The starting design was a 63-residue minibinder that laid its second and third helices against a largely helical face of the target, a DNA helicase DnaB-like N-terminal domain-containing protein from Liberibacter.

Target sequence: MKKIEKDFFIEFEQEILGYMLFGGDLKQISIFLKEKHFIDPIHQEMFKAILLAHDRFGKINPLIVKRIMSSDVVDSFESKTNISLSTYLANLLANTSSISTHGVNSARRVIN

Starting binder: PRVLEEMERAAERVKDPELKRSGRRFIALASAFFPGAPNLPEGIKQRKVSIMERFLRVMEANS

Predicted structure:
Amino acid sequence: MKKIEKDFFIEFEQEILGYMLFGGDLKQISIFLKEKHFIDPIHQEMFKAILLAHDRFGKINPLIVKRIMSSDVVDSFESKTNISLSTYLANLLANTSSISTHGVNSARRVIN
Amino acid sequence: PRVLEEMERAAERVKDPELKRSGRRFIALASAFFPGAPNLPEGIKQRKVSIMERFLRVMEANS
Repeated sequence: MKKIEKDFFIEFEQEILGYMLFGGDLKQISIFLKEKHFIDPIHQEMFKAILLAHDRFGKINPLIVKRIMSSDVVDSFESKTNISLSTYLANLLANTSSISTHGVNSARRVIN
Repeated sequence: PRVLEEMERAAERVKDPELKRSGRRFIALASAFFPGAPNLPEGIKQRKVSIMERFLRVMEANS
């Protein structure tokens, strides 16, 4: 599979995780969506940790989620990617916020 | 519903077995996610259509 096709599937998984980090619909999401639906094993772990952070602490942020995740999993990700896992999660959240704002701004431009 | 069925047919026409399998997993993910997320912000809802169109283009290019 070419890098571009793989990146597209990963992008969608990233957007889902960003929405979950934003706090959207977590109870309803957990009814239908399961970790096995994610292709990327690290996204499966992030999905589980986000739901646990919500259930256990009543709040979700990249630092809490990283703390919940296995240190072996976190270390492997950070070594392979050269990105802090909490930074990766923060970027997913920021991208979701940007997409929501971009949709509003795009509508304004069309009207104007 | 109908768009997901179209996506399934497109994925089945893909020649590369690994990409076909990944396409089916993507469809399963999308089918599980959207019913559980009724309060998606409007910008993300618009991306839903874009995501499905991009999926179809990728599958067709690899048929």

The binder's Phe26, Leu29, Phe33, Ile51 and Phe55 covered a hydrophobic strip formed by target Phe8, Phe9, Phe12, Ile16 and Tyr19. Along one edge, binder Arg47 and Arg54 made salt bridges with target Glu15 and Glu11, respectively.

All structures and binding changes here were computed, not measured. Each variant carried substitutions in the working design, meaning the best binder up to that point.

## Positions 33 and 54

Changing phenylalanine 33 to lysine and arginine 54 to serine gave a large predicted loss in complex formation. Phe33 had nestled among target Ile16, Tyr19, Ile29 and Leu33, while Arg54 had reached target Phe8 and Glu11. The variant could not be placed reliably. Burying a charge was plausibly costly, but the two effects could not be separated.

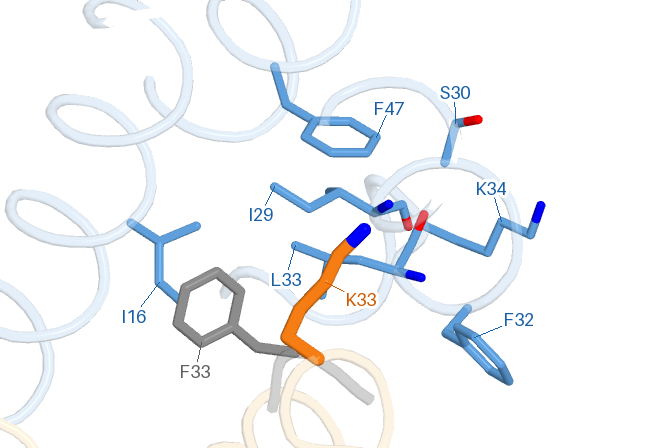
Phenylalanine 33 (gray) to lysine (orange), overlaid on the earlier pose, with target residues including Ile16, Ile29 and Leu33 in blue. These views use one predicted model apiece and draw its polar contacts as dashes; the text follows the consensus of the predictions, so the two can differ.

## Positions 29 and 33

Between the working design and a variant taking leucine 29 to phenylalanine and phenylalanine 33 to tryptophan, the working design was by far the better predicted binder. Leu29 had fitted against target Phe12, Ile16, His37 and Phe38, sharing Ile16 with binder Phe33. No dependable pose emerged, perhaps because the larger side chains overfilled this region.

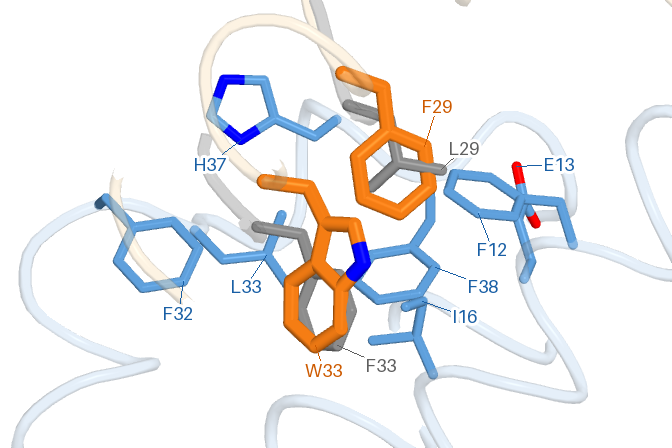
Leucine 29 to phenylalanine and phenylalanine 33 to tryptophan, near target Phe12, Ile16, Leu33 and His37.

## Positions 18 and 34

Taking glutamate 18 to glutamine and phenylalanine 34 to isoleucine was predicted to leave binding about the same, and neither was kept. Position 18 lost a marginal contact with target Met1, and position 34 let go of target Phe12. Binder Phe33 and Lys48 picked up that ring, possibly compensating, although binder Gly36 and Asn39 lost their hydrogen bonds to the target.

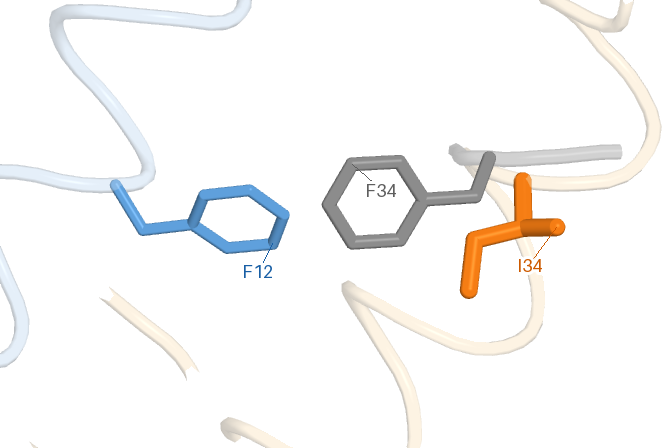
Phenylalanine 34 to isoleucine, beside target Phe12.

## Positions 16 and 44

With aspartate 16 to leucine and isoleucine 44 to valine, expected binding was far weaker than the working design's. Asp16 had only grazed target Met1, and Ile44 had rested on target Ile99. The variant had no convincing placement, which those modest contacts did not explain.

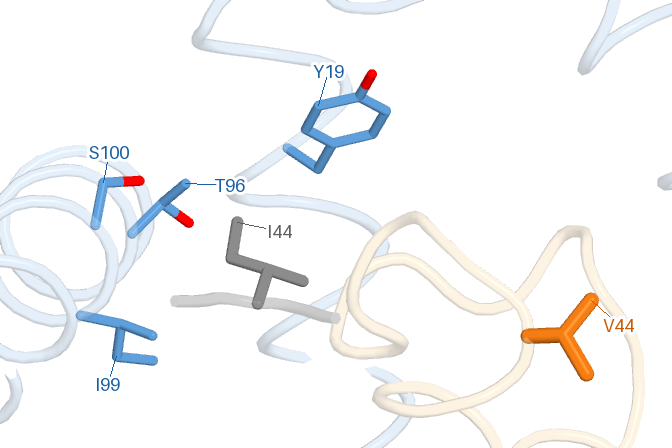
Isoleucine 44 to valine, overlaid on the earlier pose near target Tyr19 and Ile99.

## Positions 26 and 43

The binding prediction for phenylalanine 26 to tyrosine with glycine 43 to methionine was a large loss. Phe26 had sat among target Phe8, Phe9 and Phe12, and Gly43 had skimmed target Ile99 and Gly103. A buried hydroxyl or a bulky methionine could each have interfered, but no trustworthy pose was available to distinguish them.

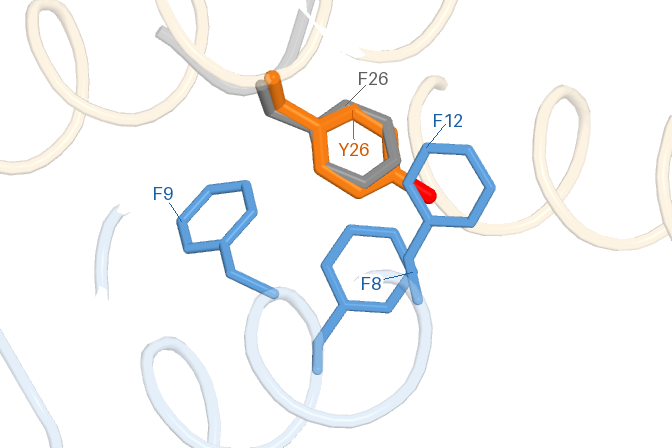
Phenylalanine 26 to tyrosine, among target Phe8, Phe9 and Phe12.

## Position 26

Phenylalanine 26 to glutamine alone brought a large loss in modelled complex formation. Glutamine still reached target Phe9 and Phe12 but missed Phe8, and binder Asn39 came away from target Asp25. A flexible polar amide was presumably a poor replacement for a ring in this aromatic cluster.

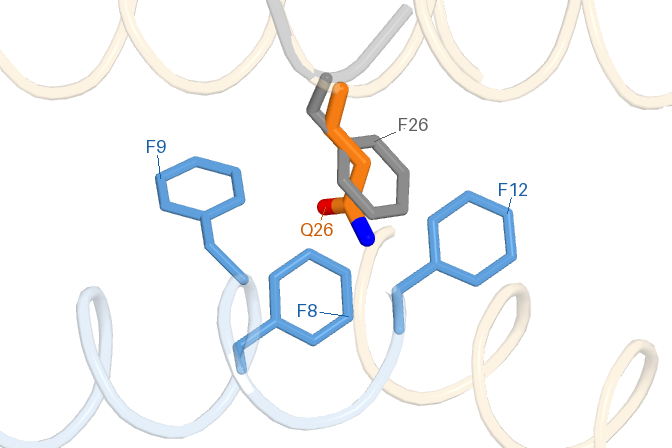
Phenylalanine 26 to glutamine, with target Phe8, Phe9 and Phe12.

## Position 29

Set against the leucine 29 to tyrosine variant, the working design was predicted to bind far better. Leucine's fit against target Phe12, Ile16, His37 and Phe38 gave way to an uncertain pose. Both aromatic replacements had now accompanied large losses, suggesting a pocket sized for an aliphatic side chain.

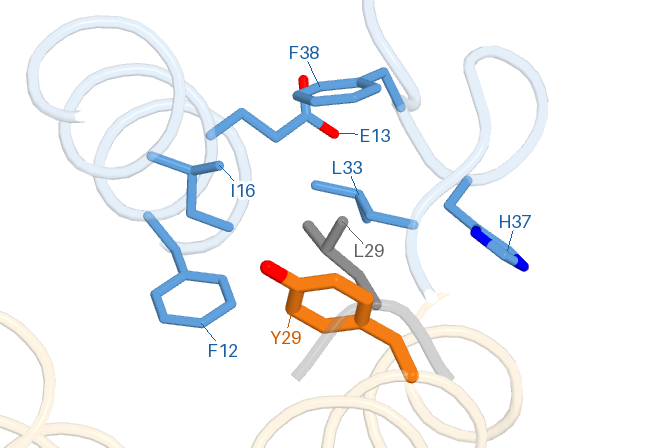
Leucine 29 to tyrosine, near target Phe12, Ile16, His37 and Phe38.

## Position 35

Changing proline 35 to arginine was predicted to tighten binding, and this variant became the working design. Proline had only brushed target Gln28 and Phe32, whereas arginine lay against Phe32. Its long side chain can cover an aromatic face, and removing proline may also have eased the end of the helix. Elsewhere, binder Asp16 and Glu18 gained hydrogen bonds to the backbone of target Met1, while binder Phe33 lost target Ile29.

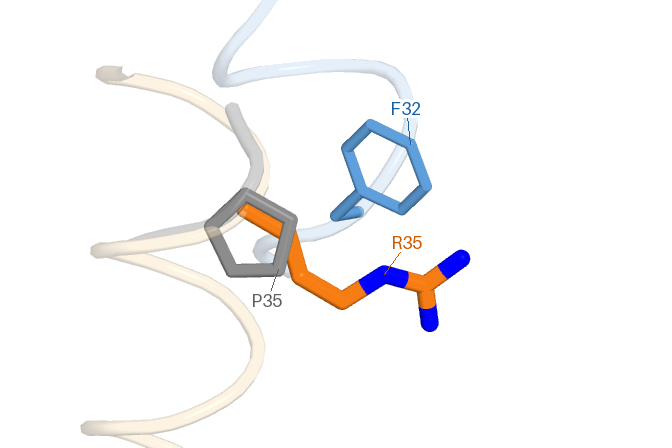
Proline 35 to arginine, beside target Phe32.

## Position 43

For glycine 43 to alanine, expected binding was on par with the working design's, so it was not adopted. The methyl group turned glancing contacts into packing against target Ile99 and Gly103, apparently too small an addition to matter.

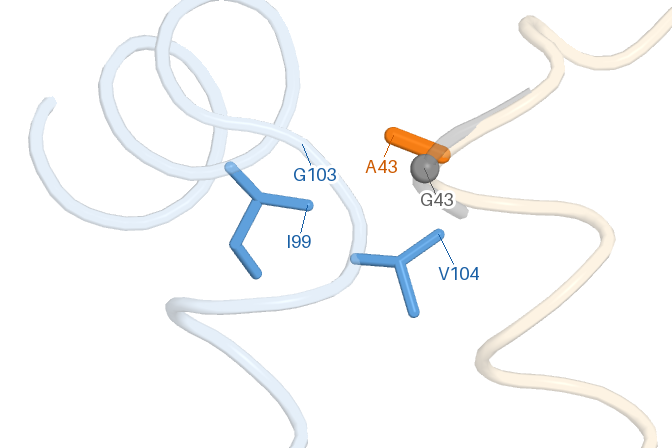
Glycine 43 to alanine, near target Ile99, Gly103 and Val104.

## Position 24

The prediction for arginine 24 to glutamate was essentially no change in binding, and arginine stayed. Neither side chain engaged the target consistently, which probably explains why the charge reversal was tolerated.

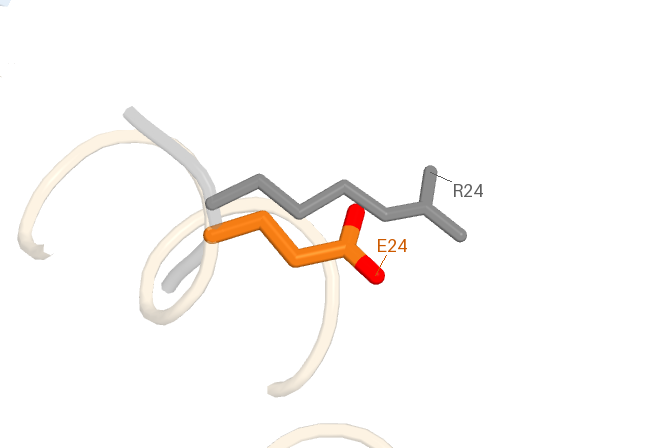
Arginine 24 to glutamate, with no target residue near enough to draw.

## Positions 33 and 51

Phenylalanine 33 to isoleucine with isoleucine 51 to valine caused a large computed loss in complex formation. Position 33 kept target Ile16 but traded Tyr19 for the target's Leu33, while Val51 retained target Phe8 and Phe12. Binder Leu29, Ala30 and Ala37 also lost contacts. That pattern pointed toward the missing ring, though the shorter valine may have contributed.

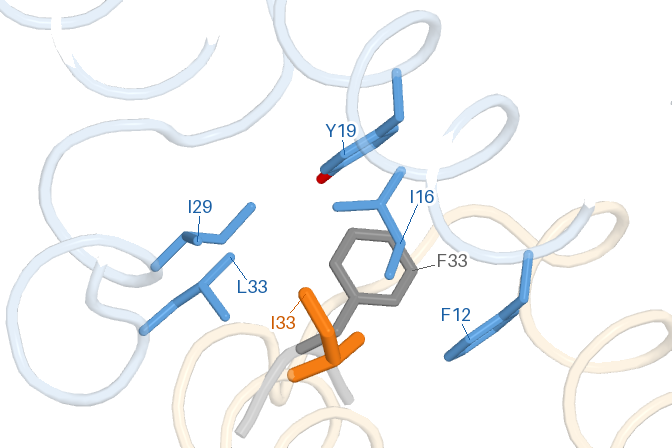
Phenylalanine 33 to isoleucine, among target Ile16, Tyr19, Ile29 and Leu33.

## Position 19

Of the working design and the leucine 19 to isoleucine variant, neither was clearly the better predicted binder, so leucine remained. Isoleucine held target Met1 and Glu5 but released Phe9. Binder Met59 took up that ring, perhaps offsetting the loss.

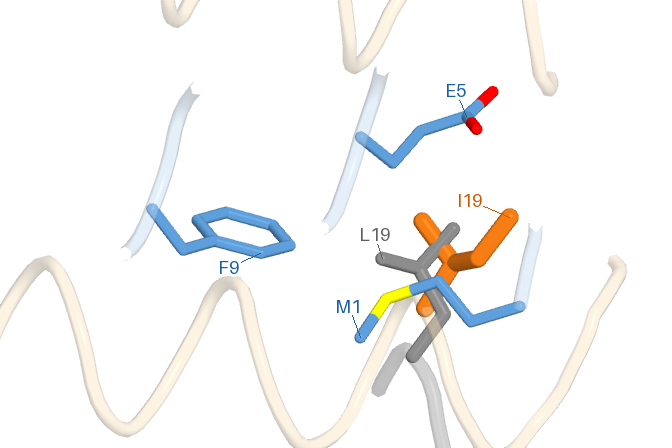
Leucine 19 to isoleucine, near target Met1, Glu5 and Phe9.

## Position 54

Changing arginine 54 to valine was expected to make little difference to binding, and it was not kept. Valine still touched target Phe8 but could not pair with target Glu11. The salt bridge therefore looked dispensable, casting more suspicion on lysine 33 in the first variant.

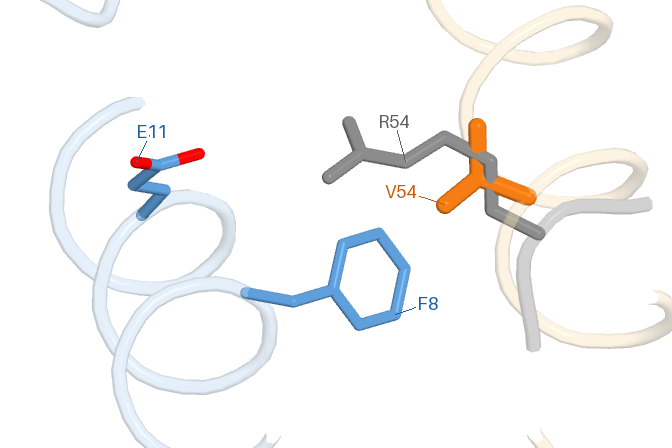
Arginine 54 to valine, beside target Phe8 and Glu11.

## Positions 18 and 35

For glutamate 18 to proline with arginine 35 to isoleucine, expected binding was weaker than the working design's. Ile35 still met target Phe32, but Pro18 lost the glutamate's packing and hydrogen bond with target Met1. Hydrogen bonds from binder Asp16 and Gly36 also disappeared. Either substitution could have been responsible.

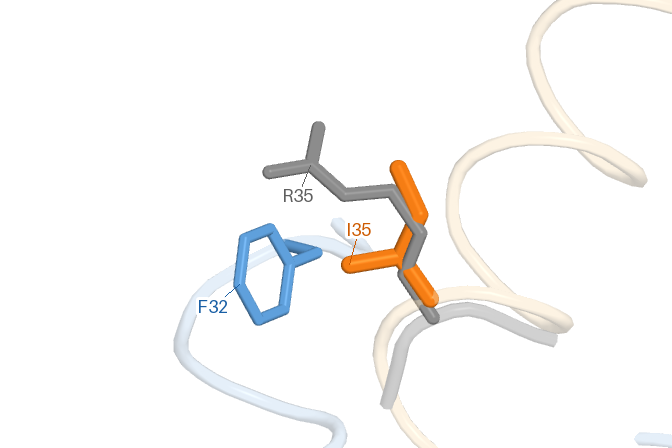
Arginine 35 to isoleucine, beside target Phe32.

## Positions 43 and 48

The binding prediction for glycine 43 to alanine with lysine 48 to proline was a gain, and both entered the working design. Lys48 had no lasting target contact, whereas Pro48 pressed against target Phe12 and Glu15. Ala43 merely grazed target Ile99. Binder Phe33 gained target Phe12 and Ile29, and binder Arg47 hydrogen-bonded to target Asn95, although binder Leu19 lost some packing.

Since alanine alone had been neutral, the gain probably came from proline or the combination. Early in the third helix, its compact ring may have added nonpolar contact at little structural cost.

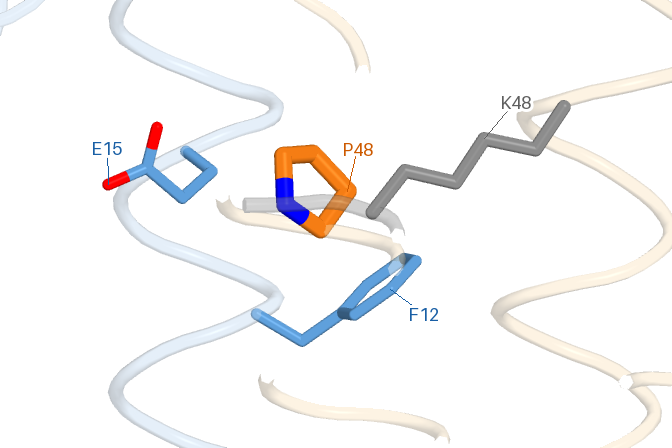
Lysine 48 to proline, near target Phe12 and Glu15, with the old binder overlaid on the new pose.

## Position 58

Valine 58 to proline meant a large predicted loss in complex formation. Valine had leaned on target Phe8, while proline made no stable contact. Binder Met52 also lost target Phe12, and binder Arg47 lost a hydrogen bond to target Asn95. This far along the helix, proline's missing amide hydrogen probably disrupted the backbone supporting those residues.

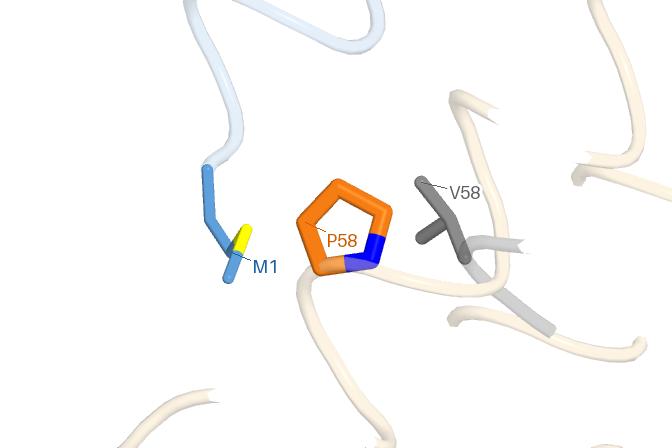
Valine 58 to proline, with target Met1 and the old binder overlaid on the new pose.

## Position 34

Compared with the phenylalanine 34 to proline variant, the working design was much the better predicted binder. Phe34 by then only brushed target Phe12, yet the variant could not be positioned with confidence. Isoleucine had been tolerated here, so distortion of the second helix seemed likelier than a need for the ring.

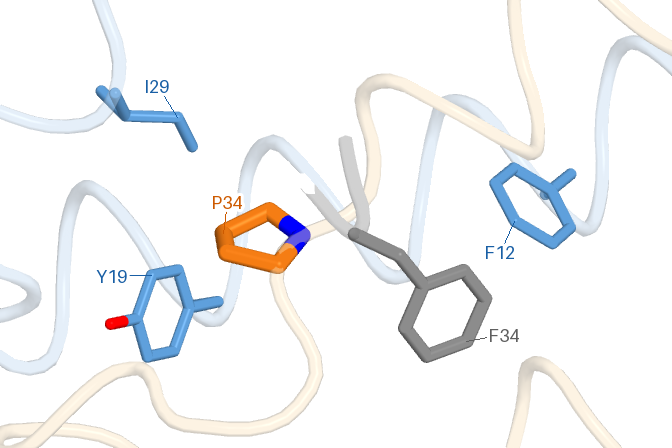
Phenylalanine 34 to proline, overlaid on the earlier pose near target Phe12, Tyr19 and Ile29.

## Positions 44 and 61

Changing isoleucine 44 to serine and alanine 61 to lysine was predicted to tighten binding, and both were carried forward. Ile44 had lightly touched target Tyr19 and Ile99, but Ser44 had no persistent target contact, nor did position 61 before or after. Binder Ser22 gained a hydrogen bond to target Glu5, and binder Pro38 met target Gln28. The benefit seemed indirect and could not be assigned to either substitution.

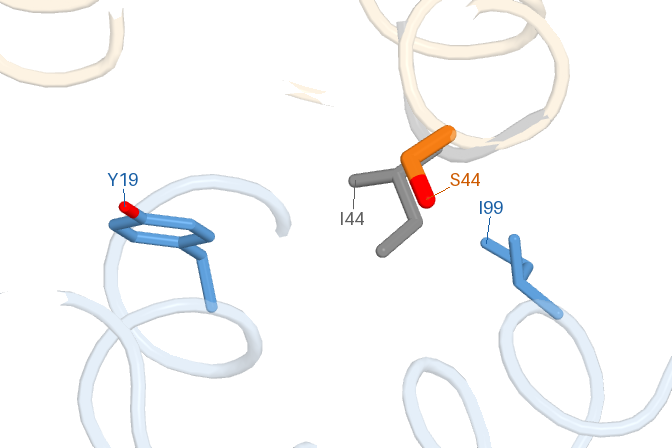
Isoleucine 44 to serine, near target Tyr19 and Ile99.

## Positions 28 and 37

With alanine 28 to serine and alanine 37 to serine, expected binding roughly matched the working design's, and neither was retained. Position 28 still skimmed target His37 and binder position 37 still rested on target Tyr19, so the hydroxyls apparently added little.

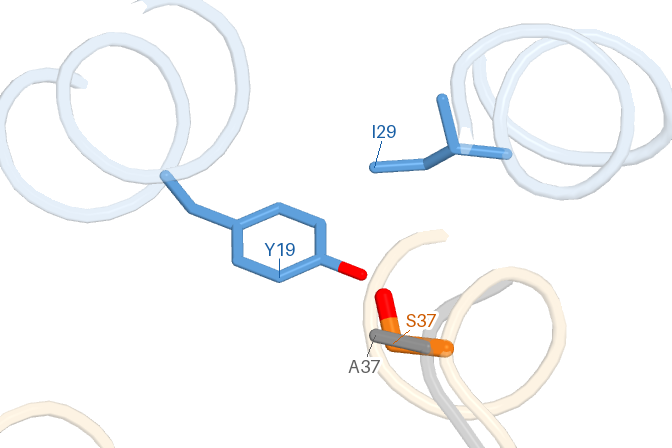
Alanine 37 to serine, near target Tyr19 and Ile29.

## The resulting design

The best design combined proline 35 to arginine, glycine 43 to alanine, isoleucine 44 to serine, lysine 48 to proline and alanine 61 to lysine. Its predicted binding was far better than the starting design's, and its interface was modelled with confidence.

Final binder: PRVLEEMERAAERVKDPELKRSGRRFIALASAFFRGAPNLPEASKQRPVSIMERFLRVMEKNS

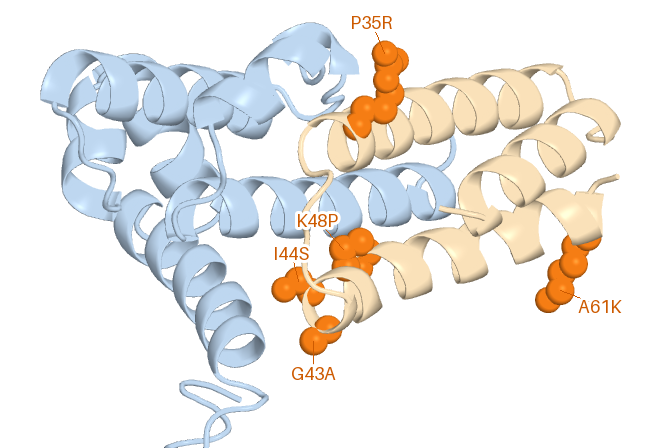
The final complex, with the target pale blue, the binder pale orange and side chains that differ from the start as orange spheres.

For this target, the predictions favored close nonpolar coverage of its Phe8, Phe9, Phe12, Ile16 and Tyr19. On the binder, that meant phenylalanine at 26, leucine at 29 and probably phenylalanine at 33, which was only changed alongside other positions. Binder Ile51, Met52, Phe55 and Val58 completed the patch. Gains came with arginine at 35 against target Phe32, with proline at 48 against target Phe12 when paired with alanine at 43, and less explicably with serine at 44 plus lysine at 61.

Binder Arg47 kept its salt bridge to target Glu15 but was never varied, whereas position 54 did not appear to need its charge, and positions 19, 24, 28 and 37 tolerated the substitutions tried. The predictions argued against a polar side chain at 26, an aromatic one at 29, replacing the phenylalanine at 33, and proline at helical positions 34 and 58.